# Tuning a nanobody against a DUF2218 domain-containing protein

The starting design is a 119-residue nanobody (VHH) that sits on a largely helical surface of a DUF2218 domain-containing protein from Actinomycetes. All structures and binding effects described here are computed, and none has been tested experimentally.

Target sequence: MIESVATVTTDRPERYLKQLVSHLGREVDAEQSEDGHSGALIFSSGNCALSAEPGMLRLTARAQDDERLAAVETVVARHLVRFGEKDALVVVWSAAMEV

Starting nanobody: QVQLQESGGGLVQPGGSLRLSCAASGFPVDGWFLSWVRQAPGEGREWVSSIDWDDGGTYYADSVKGRFTIARDNVKNTLYLLMDSLKSDDTAVYYCARSIHFKYDFTSWGQGTQVTVSS

Folding the sequences together gives this model.
Amino acid sequence: MIESVATVTTDRPERYLKQLVSHLGREVDAEQSEDGHSGALIFSSGNCALSAEPGMLRLTARAQDDERLAAVETVVARHLVRFGEKDALVVVWSAAMEV
Amino acid sequence: QVQLQESGGGLVQPGGSLRLSCAASGFPVDGWFLSWVRQAPGEGREWVSSIDWDDGGTYYADSVKGRFTIARDNVKNTLYLLMDSLKSDDTAVYYCARSIHFKYDFTSWGQGTQVTVSS
């Protein structure tokens, strides 16, 4: 199991978390906490935990190998960047780490 | 509601060519892929090729590179697979599928079309 993290600077982290869960949750298993501060996306390739924190949205991608981890990263980032185009959101993933 | 309908399968000799079609309807194309996945008798499903519906980027399994060409018609919402230099190993039911990634997370499937490569 390997993991990478992206911290996306935004003053609307709960909005983007909800938007990711709502949009991708039409196609994959997705969860959102009642307070809207946490969520998860479950893919066949792996999963991505979502955490809305002050001034940022934290993305934690996990998968069995590098190819699957890259697939999770790519799917989540492409949709978030599209949603946040007007906010010029930037998603940068950390190096993959064993967990 | 996503609908995918394959056609164009048939019997062909080794070295021959075939063109498969998949009519797609009822889904947003933003951020998704359309894919060909095949299943030989008694085997699991094998990813063949995908096209990114947003930018037209194409992806191929190593087993078909140089022989198969995936293409799309955005006006007709139709996916194609042009198969050249067919081999007996290409015999399978070919499915059109919608996916989130080019080879993972297939979310909708057509009913399949049979391709048989035989002398």

Residues are numbered sequentially along each chain, without an antibody numbering scheme.

The nanobody's CDR3 loop supplies much of the interface. Its Ile100 and His101 rest against target Val75 and Ala71, Lys103 and Tyr104 engage target Glu67, and Asp105 hydrogen-bonds to the target loop at Ser44 and Ser45. Binder Trp32, Arg98 and Thr107 gather around target Glu27, while Asp30 in CDR1 and Asp52 and Asp54 in CDR2 form salt bridges with the target's Arg78 and Arg82 patch.

Each round is compared with the parent sequence, meaning the best design so far.

## Round 1: Ile100Leu

Binder Ile100 lies against Val75 on a target helix. With leucine in its place, the design comes out ahead in the prediction and becomes the parent sequence. Leu100 keeps Val75 and also reaches target Phe43. Moving the side chain's branch farther from the backbone probably suits this hydrophobic patch.

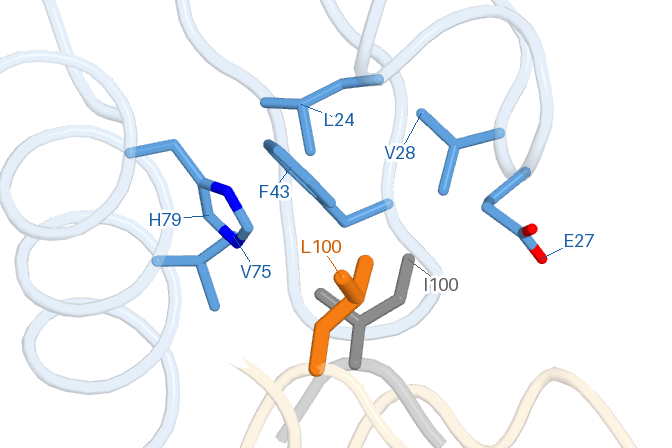
Ile100Leu near target Phe43 and Val75, with the old side chain gray, the new one orange and target residues blue. Here and below, any dashes link polar atoms that lie close in one sampled model; the description keeps to bonds found in a majority of the models.

## Round 2: Leu100Val

Valine shortens the side chain that spans target Phe43 and Val75. Predicted binding is weaker, so leucine stays. Val100 still touches both residues, but binder Tyr104 loses its packing against target Glu67, and Asp105 its hydrogen bond to Ser45. The loop may shift to accommodate the smaller residue, at a cost that new CDR1 contacts do not repay.

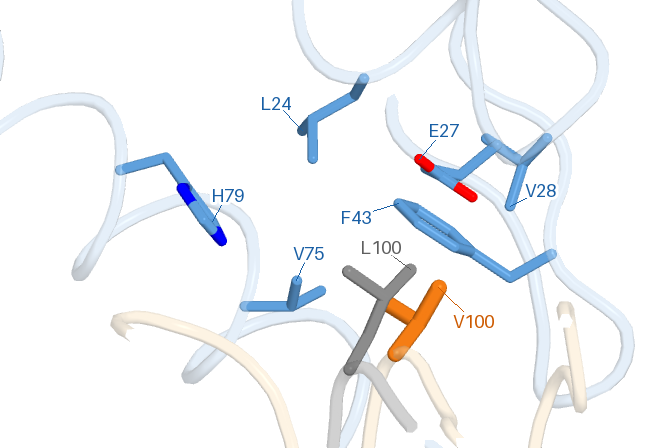
Leu100Val with target Leu24, Phe43 and Val75.

## Round 3: Phe33Leu

Phe33 in CDR1 only grazes target Arg78. Replacing it with leucine is predicted to destabilize the complex, and the mutation is dropped. Leu33 is just as marginal a contact, and the binder even gains interactions elsewhere, so the contacts do not explain the loss.

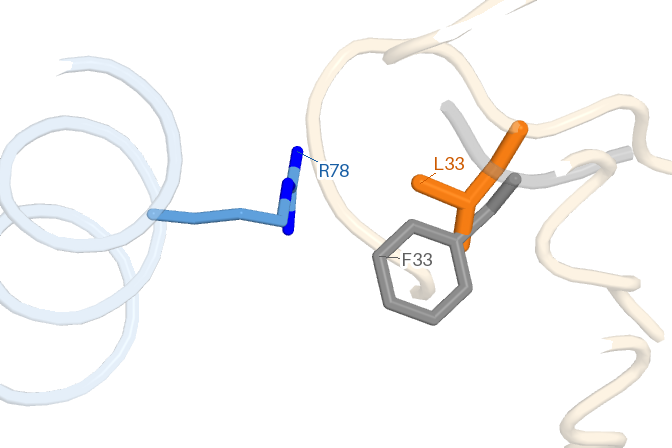
Phe33Leu beside target Arg78.

## Round 4: Leu100Lys

Lysine puts a positive charge where binder Leu100 meets target Phe43 and Val75. The variant comes out far behind in the prediction and is set aside. It cannot be placed reliably on the target, plausibly because burying a charge against nonpolar side chains is costly.

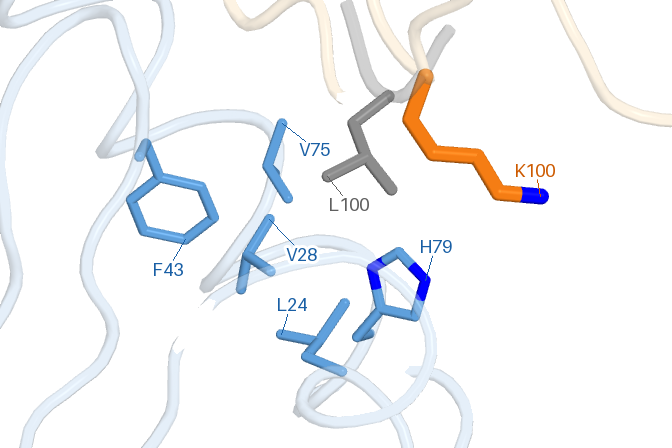
Leu100Lys with target Leu24, Phe43 and Val75.

## Round 5: Asp52Glu

Binder Asp52 forms a salt bridge with target Arg78, and glutamate lengthens it by one carbon. Predicted binding is essentially unchanged, so Asp52 remains. Glu52 keeps the bridge, although neighboring Asp54 loses its own to Arg78. Either acid seems able to serve this flexible arginine.

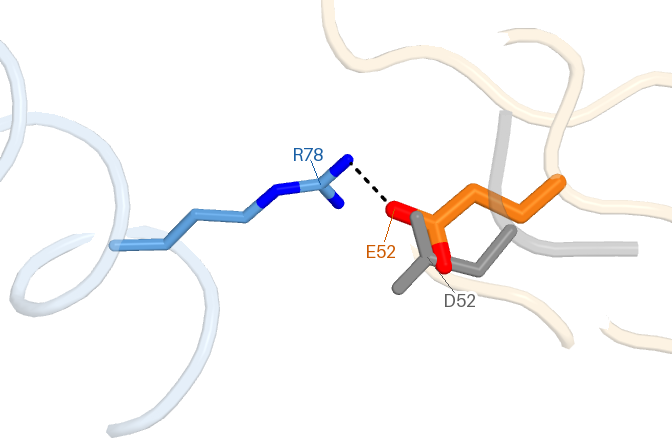
Asp52Glu beside target Arg78.

## Round 6: Phe33Ser

Small, polar serine replaces the binder ring that brushes target Arg78. The prediction puts the variant about level with the parent sequence, which is retained. Ser33 hardly meets Arg78 either, and contacts elsewhere are both gained and lost. The ring itself appears dispensable.

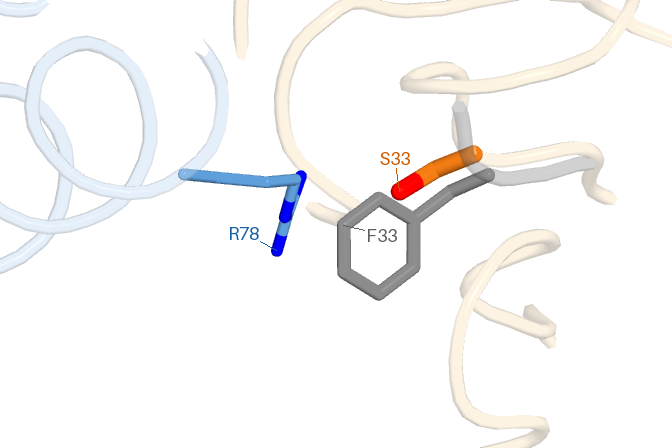
Phe33Ser next to target Arg78.

## Round 7: Phe33Gln

The same phenylalanine, at the fringe of target Arg78, now becomes glutamine. The modelled interface deteriorates sharply, and Phe33 stays. Gln33 remains peripheral, while binder Trp53 settles against target Arg78 and Arg82, and binder Asp54 loses its bridge to Arg82. That rearrangement may contribute, but neither size nor polarity explains why serine is tolerated when leucine and glutamine are not.

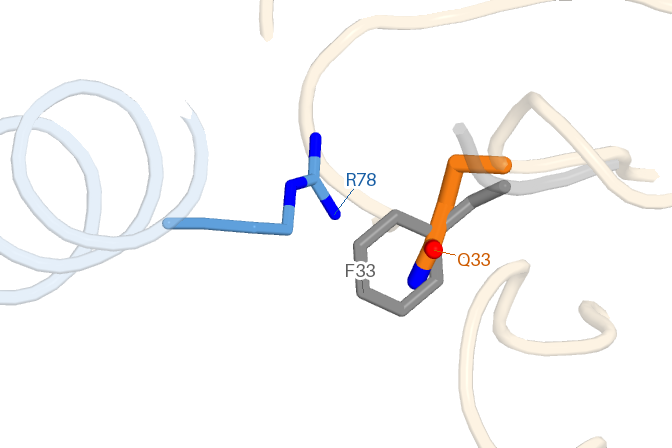
Phe33Gln with target Arg78.

## Round 8: Thr107Val

Binder Thr107 rests against target Glu27, and valine swaps its hydroxyl for a methyl group. This is predicted to stabilize the complex, so Val107 joins Leu100 in the parent sequence. Valine only skims Glu27, while binder Lys103 adds packing against target Glu67. The benefit may be indirect, through the shape of CDR3.

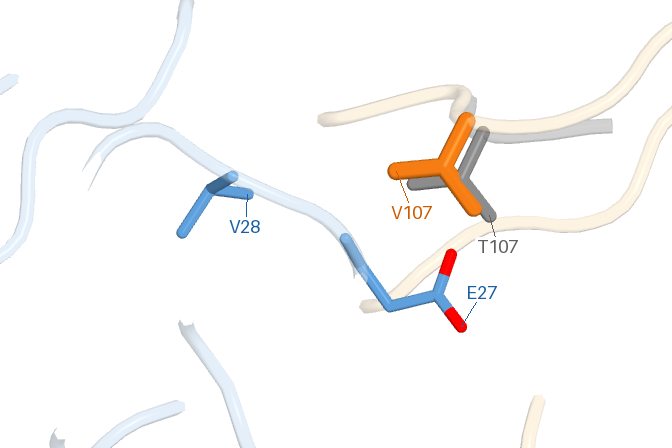
Thr107Val near target Glu27 and Val28.

## Round 9: Val107Arg

Arginine brings a long, positive side chain to where binder Val107 lightly touches target Glu27. The design comes out behind in the prediction, and valine is kept. Arg107 lies against Glu27 and hydrogen-bonds to its backbone, but forms no salt bridge. Binder Arg98 already pairs with that glutamate, so another positive charge may offer little in return for its bulk.

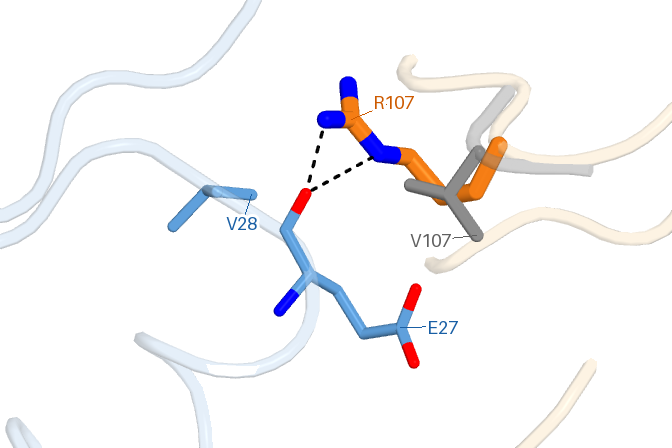
Val107Arg near target Glu27 and Val28.

## Round 10: Lys103Tyr

Binder Lys103 lies along target Glu67 and forms a salt bridge with it. With tyrosine there, predicted binding is weaker, leaving the parent sequence unchanged. Tyr103 finds no lasting contact with the target, which suggests that an aromatic ring cannot stand in for the charge pair.

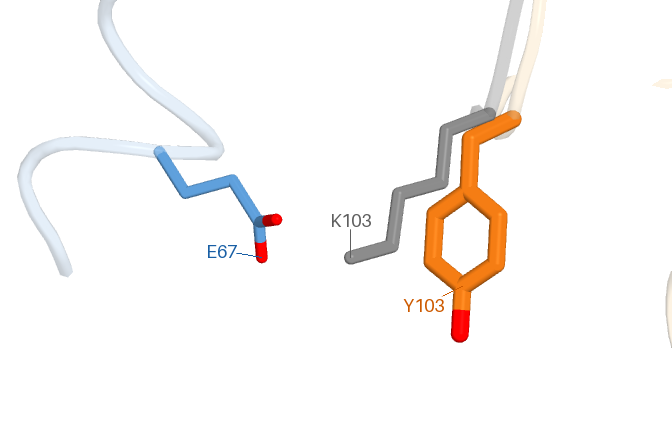
Lys103Tyr beside target Glu67.

## Round 11: Tyr104His

Binder Tyr104 nestles among target Ser45, Glu67, Arg68 and Ala71 and hydrogen-bonds to Glu67. The modelled interface deteriorates with histidine, so tyrosine stays. His104 retains a hydrogen bond to Glu67 but packs only against Arg68 and Ala71. The smaller ring probably covers too little of this surface.

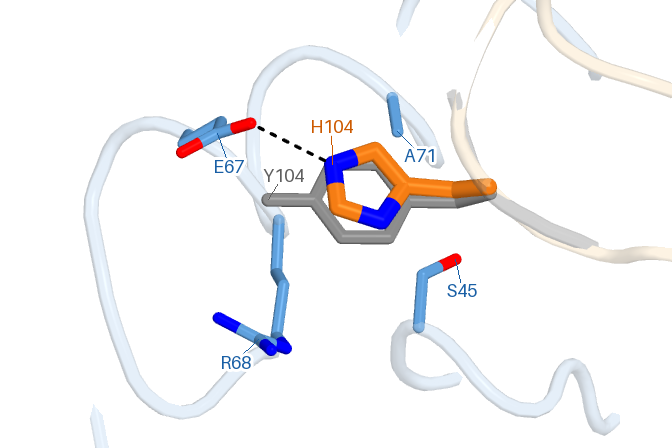
Tyr104His among target Ser45, Glu67, Arg68 and Ala71.

## Round 12: Asp105Arg

Binder Asp105 touches target Phe43 and hydrogen-bonds to the side chains and backbone of Ser44 and Ser45. Arginine is predicted to destabilize the complex severely and is not kept. No dependable binding arrangement emerges. The target loop likely needs a compact hydrogen-bond acceptor, whereas arginine is a long donor.

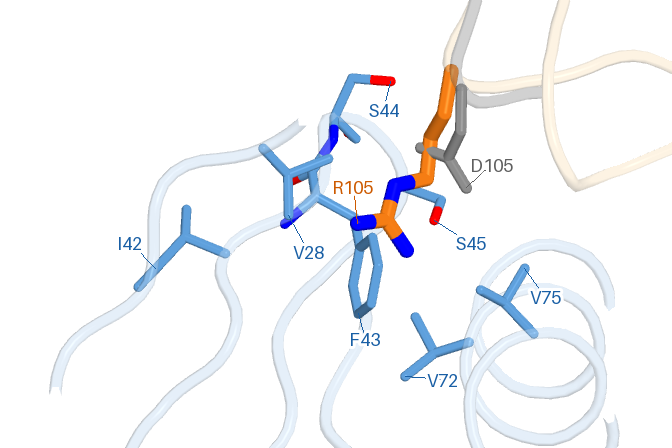
Asp105Arg, overlaid on the parent sequence's pose, with target Phe43, Ser44 and Ser45.

## Round 13: Tyr104Leu

Leucine removes the ring and hydroxyl with which binder Tyr104 engages target Ser45, Glu67, Arg68 and Ala71. This variant falls behind in the prediction and is discarded. Leu104 holds on to Arg68 alone, and neighboring Asp105 loses its packing against target Phe43. Hydrophobicity apparently cannot replace tyrosine's breadth and hydrogen bonding.

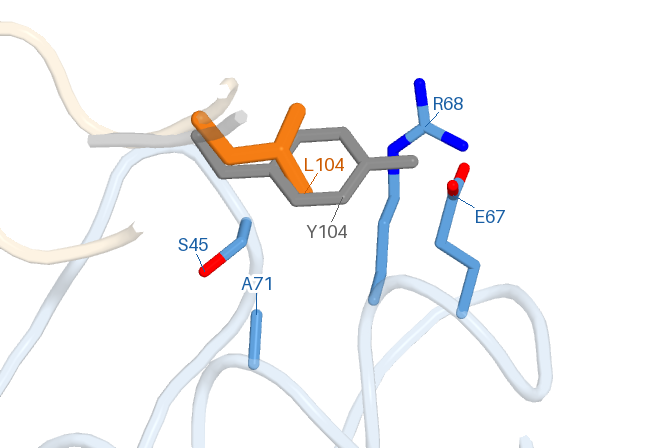
Tyr104Leu among target Ser45, Glu67, Arg68 and Ala71.

## Round 14: Gly31Glu

Gly31 in CDR1 makes only glancing contact with target Arg78, His79 and Arg82. With glutamate, the modelled interface improves, and the mutation enters the parent sequence. Glu31 sits loosely near target His23, Arg78 and Arg82, while binder Asp54 loses its bridge to Arg78. No firm new contact explains the gain, though general attraction to this basic patch might.

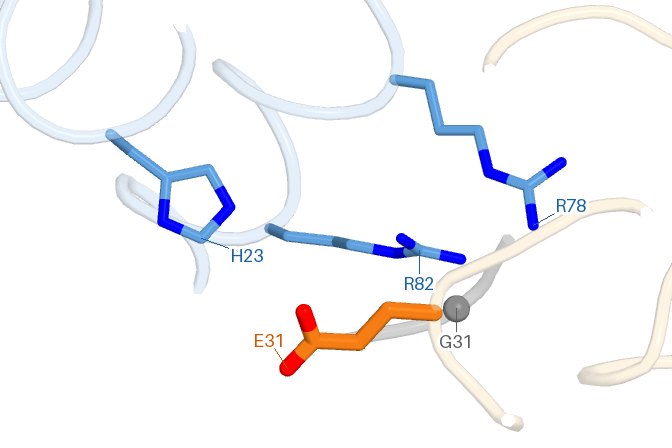
Gly31Glu near target His23, Arg78 and Arg82.

## Round 15: His101Met

Flexible, nonpolar methionine replaces binder His101, which leans on target Ala71. Predicted binding is much weaker, so histidine remains. Yet Met101 reaches target Phe43, Val72 and Val75 as well as Ala71. These contacts do not account for the result; histidine's shape or polarity may help organize CDR3.

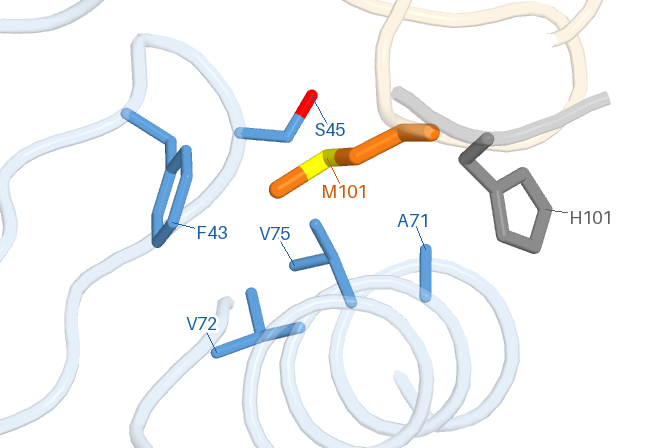
His101Met with target Phe43, Ala71, Val72 and Val75.

## Round 16: Lys103Ser

Serine removes both the length and the charge that binder Lys103 presents to target Glu67. The design comes out far behind in the prediction, and lysine is retained. Like tyrosine, Ser103 makes no persistent target contact, strengthening the inference that pairing with Glu67 matters.

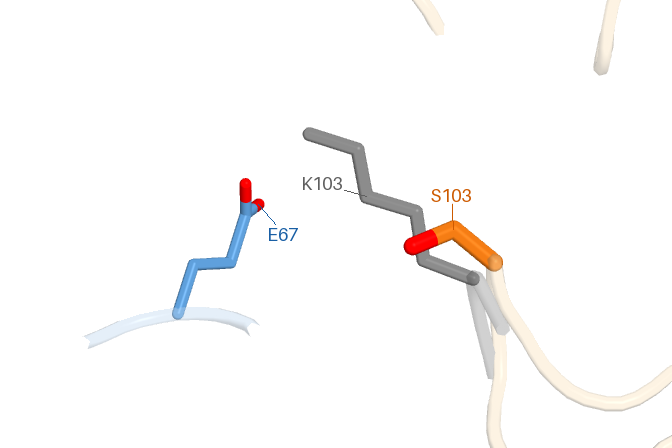
Lys103Ser beside target Glu67.

## Round 17: Trp32Phe

Binder Trp32 lies against target Glu27, and phenylalanine offers a smaller aromatic group. Predicted binding is stronger, and Phe32 is carried forward. It preserves the Glu27 contact, while adjacent Glu31 gains a hydrogen bond to target His23. The smaller ring may let CDR1 settle better, although the same bond appears in rounds 15 and 16 and so does not guarantee a gain.

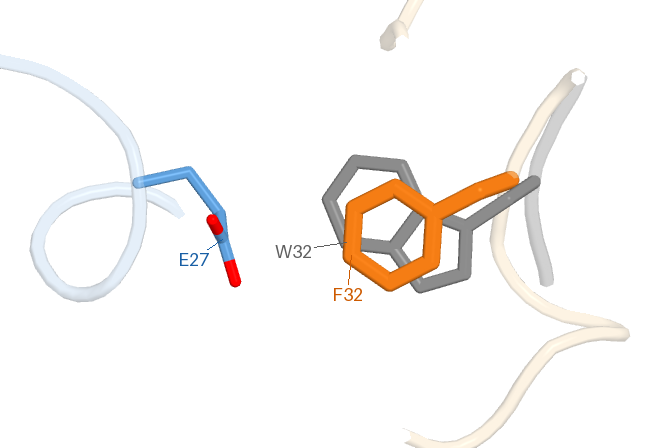
Trp32Phe beside target Glu27.

## Round 18: Asp105Gly

Glycine deletes the binder side chain that touches target Phe43 and hydrogen-bonds to Ser44 and Ser45. The modelled interface deteriorates greatly, so Asp105 stays. Gly105 manages only a hydrogen bond from its backbone to Ser44. Together with the arginine result, this points to the carboxylate as an anchor for the target loop.

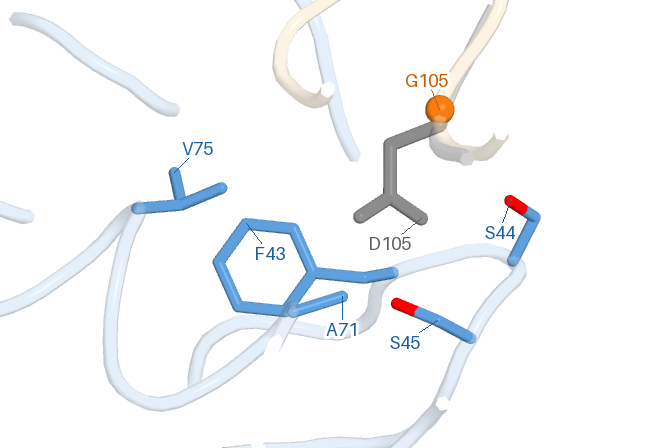
Asp105Gly with target Phe43, Ser44 and Ser45.

## The resulting design

The best design of the series is Gly31Glu+Trp32Phe+Ile100Leu+Thr107Val. It comes out far ahead of the starting nanobody in the prediction, and its interface is modelled with confidence.

Final sequence: QVQLQESGGGLVQPGGSLRLSCAASGFPVDEFFLSWVRQAPGEGREWVSSIDWDDGGTYYADSVKGRFTIARDNVKNTLYLLMDSLKSDDTAVYYCARSLHFKYDFVSWGQGTQVTVSS

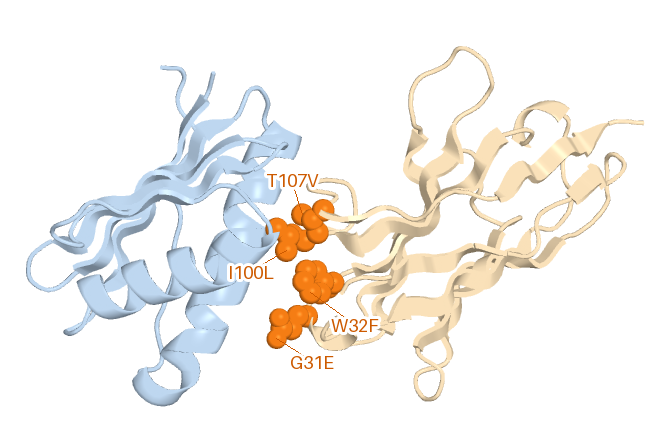
The whole final complex, with the target pale blue, the binder pale orange and the side chains of Glu31, Phe32, Leu100 and Val107 as orange spheres.

## What this target wants from a binder

The predictions favor an interface carried by CDR3. Position 100 does best with leucine, which in the final model meets target Leu24, Phe43 and Val75. Alongside it, the models prefer histidine at 101 against target Ala71, lysine at 103 to pair with Glu67, tyrosine at 104 for broad packing and a hydrogen bond, and aspartate at 105 to hold the Ser44 and Ser45 loop.

Around target Glu27, which pairs with binder Arg98, the predictions favor phenylalanine at 32 and valine at 107. Acidic side chains at binder positions 31, 52 and 54 complement target His23, Arg78 and Arg82, with either acid acceptable at 52.

The changes to avoid most, given their large predicted losses, are lysine at 100, methionine at 101, serine at 103, glutamine at 33, and removing or reversing the charge at 105. Extra contacts alone are a poor guide: the predictions favor modest adjustments of fit that leave the polar anchors of CDR3 intact.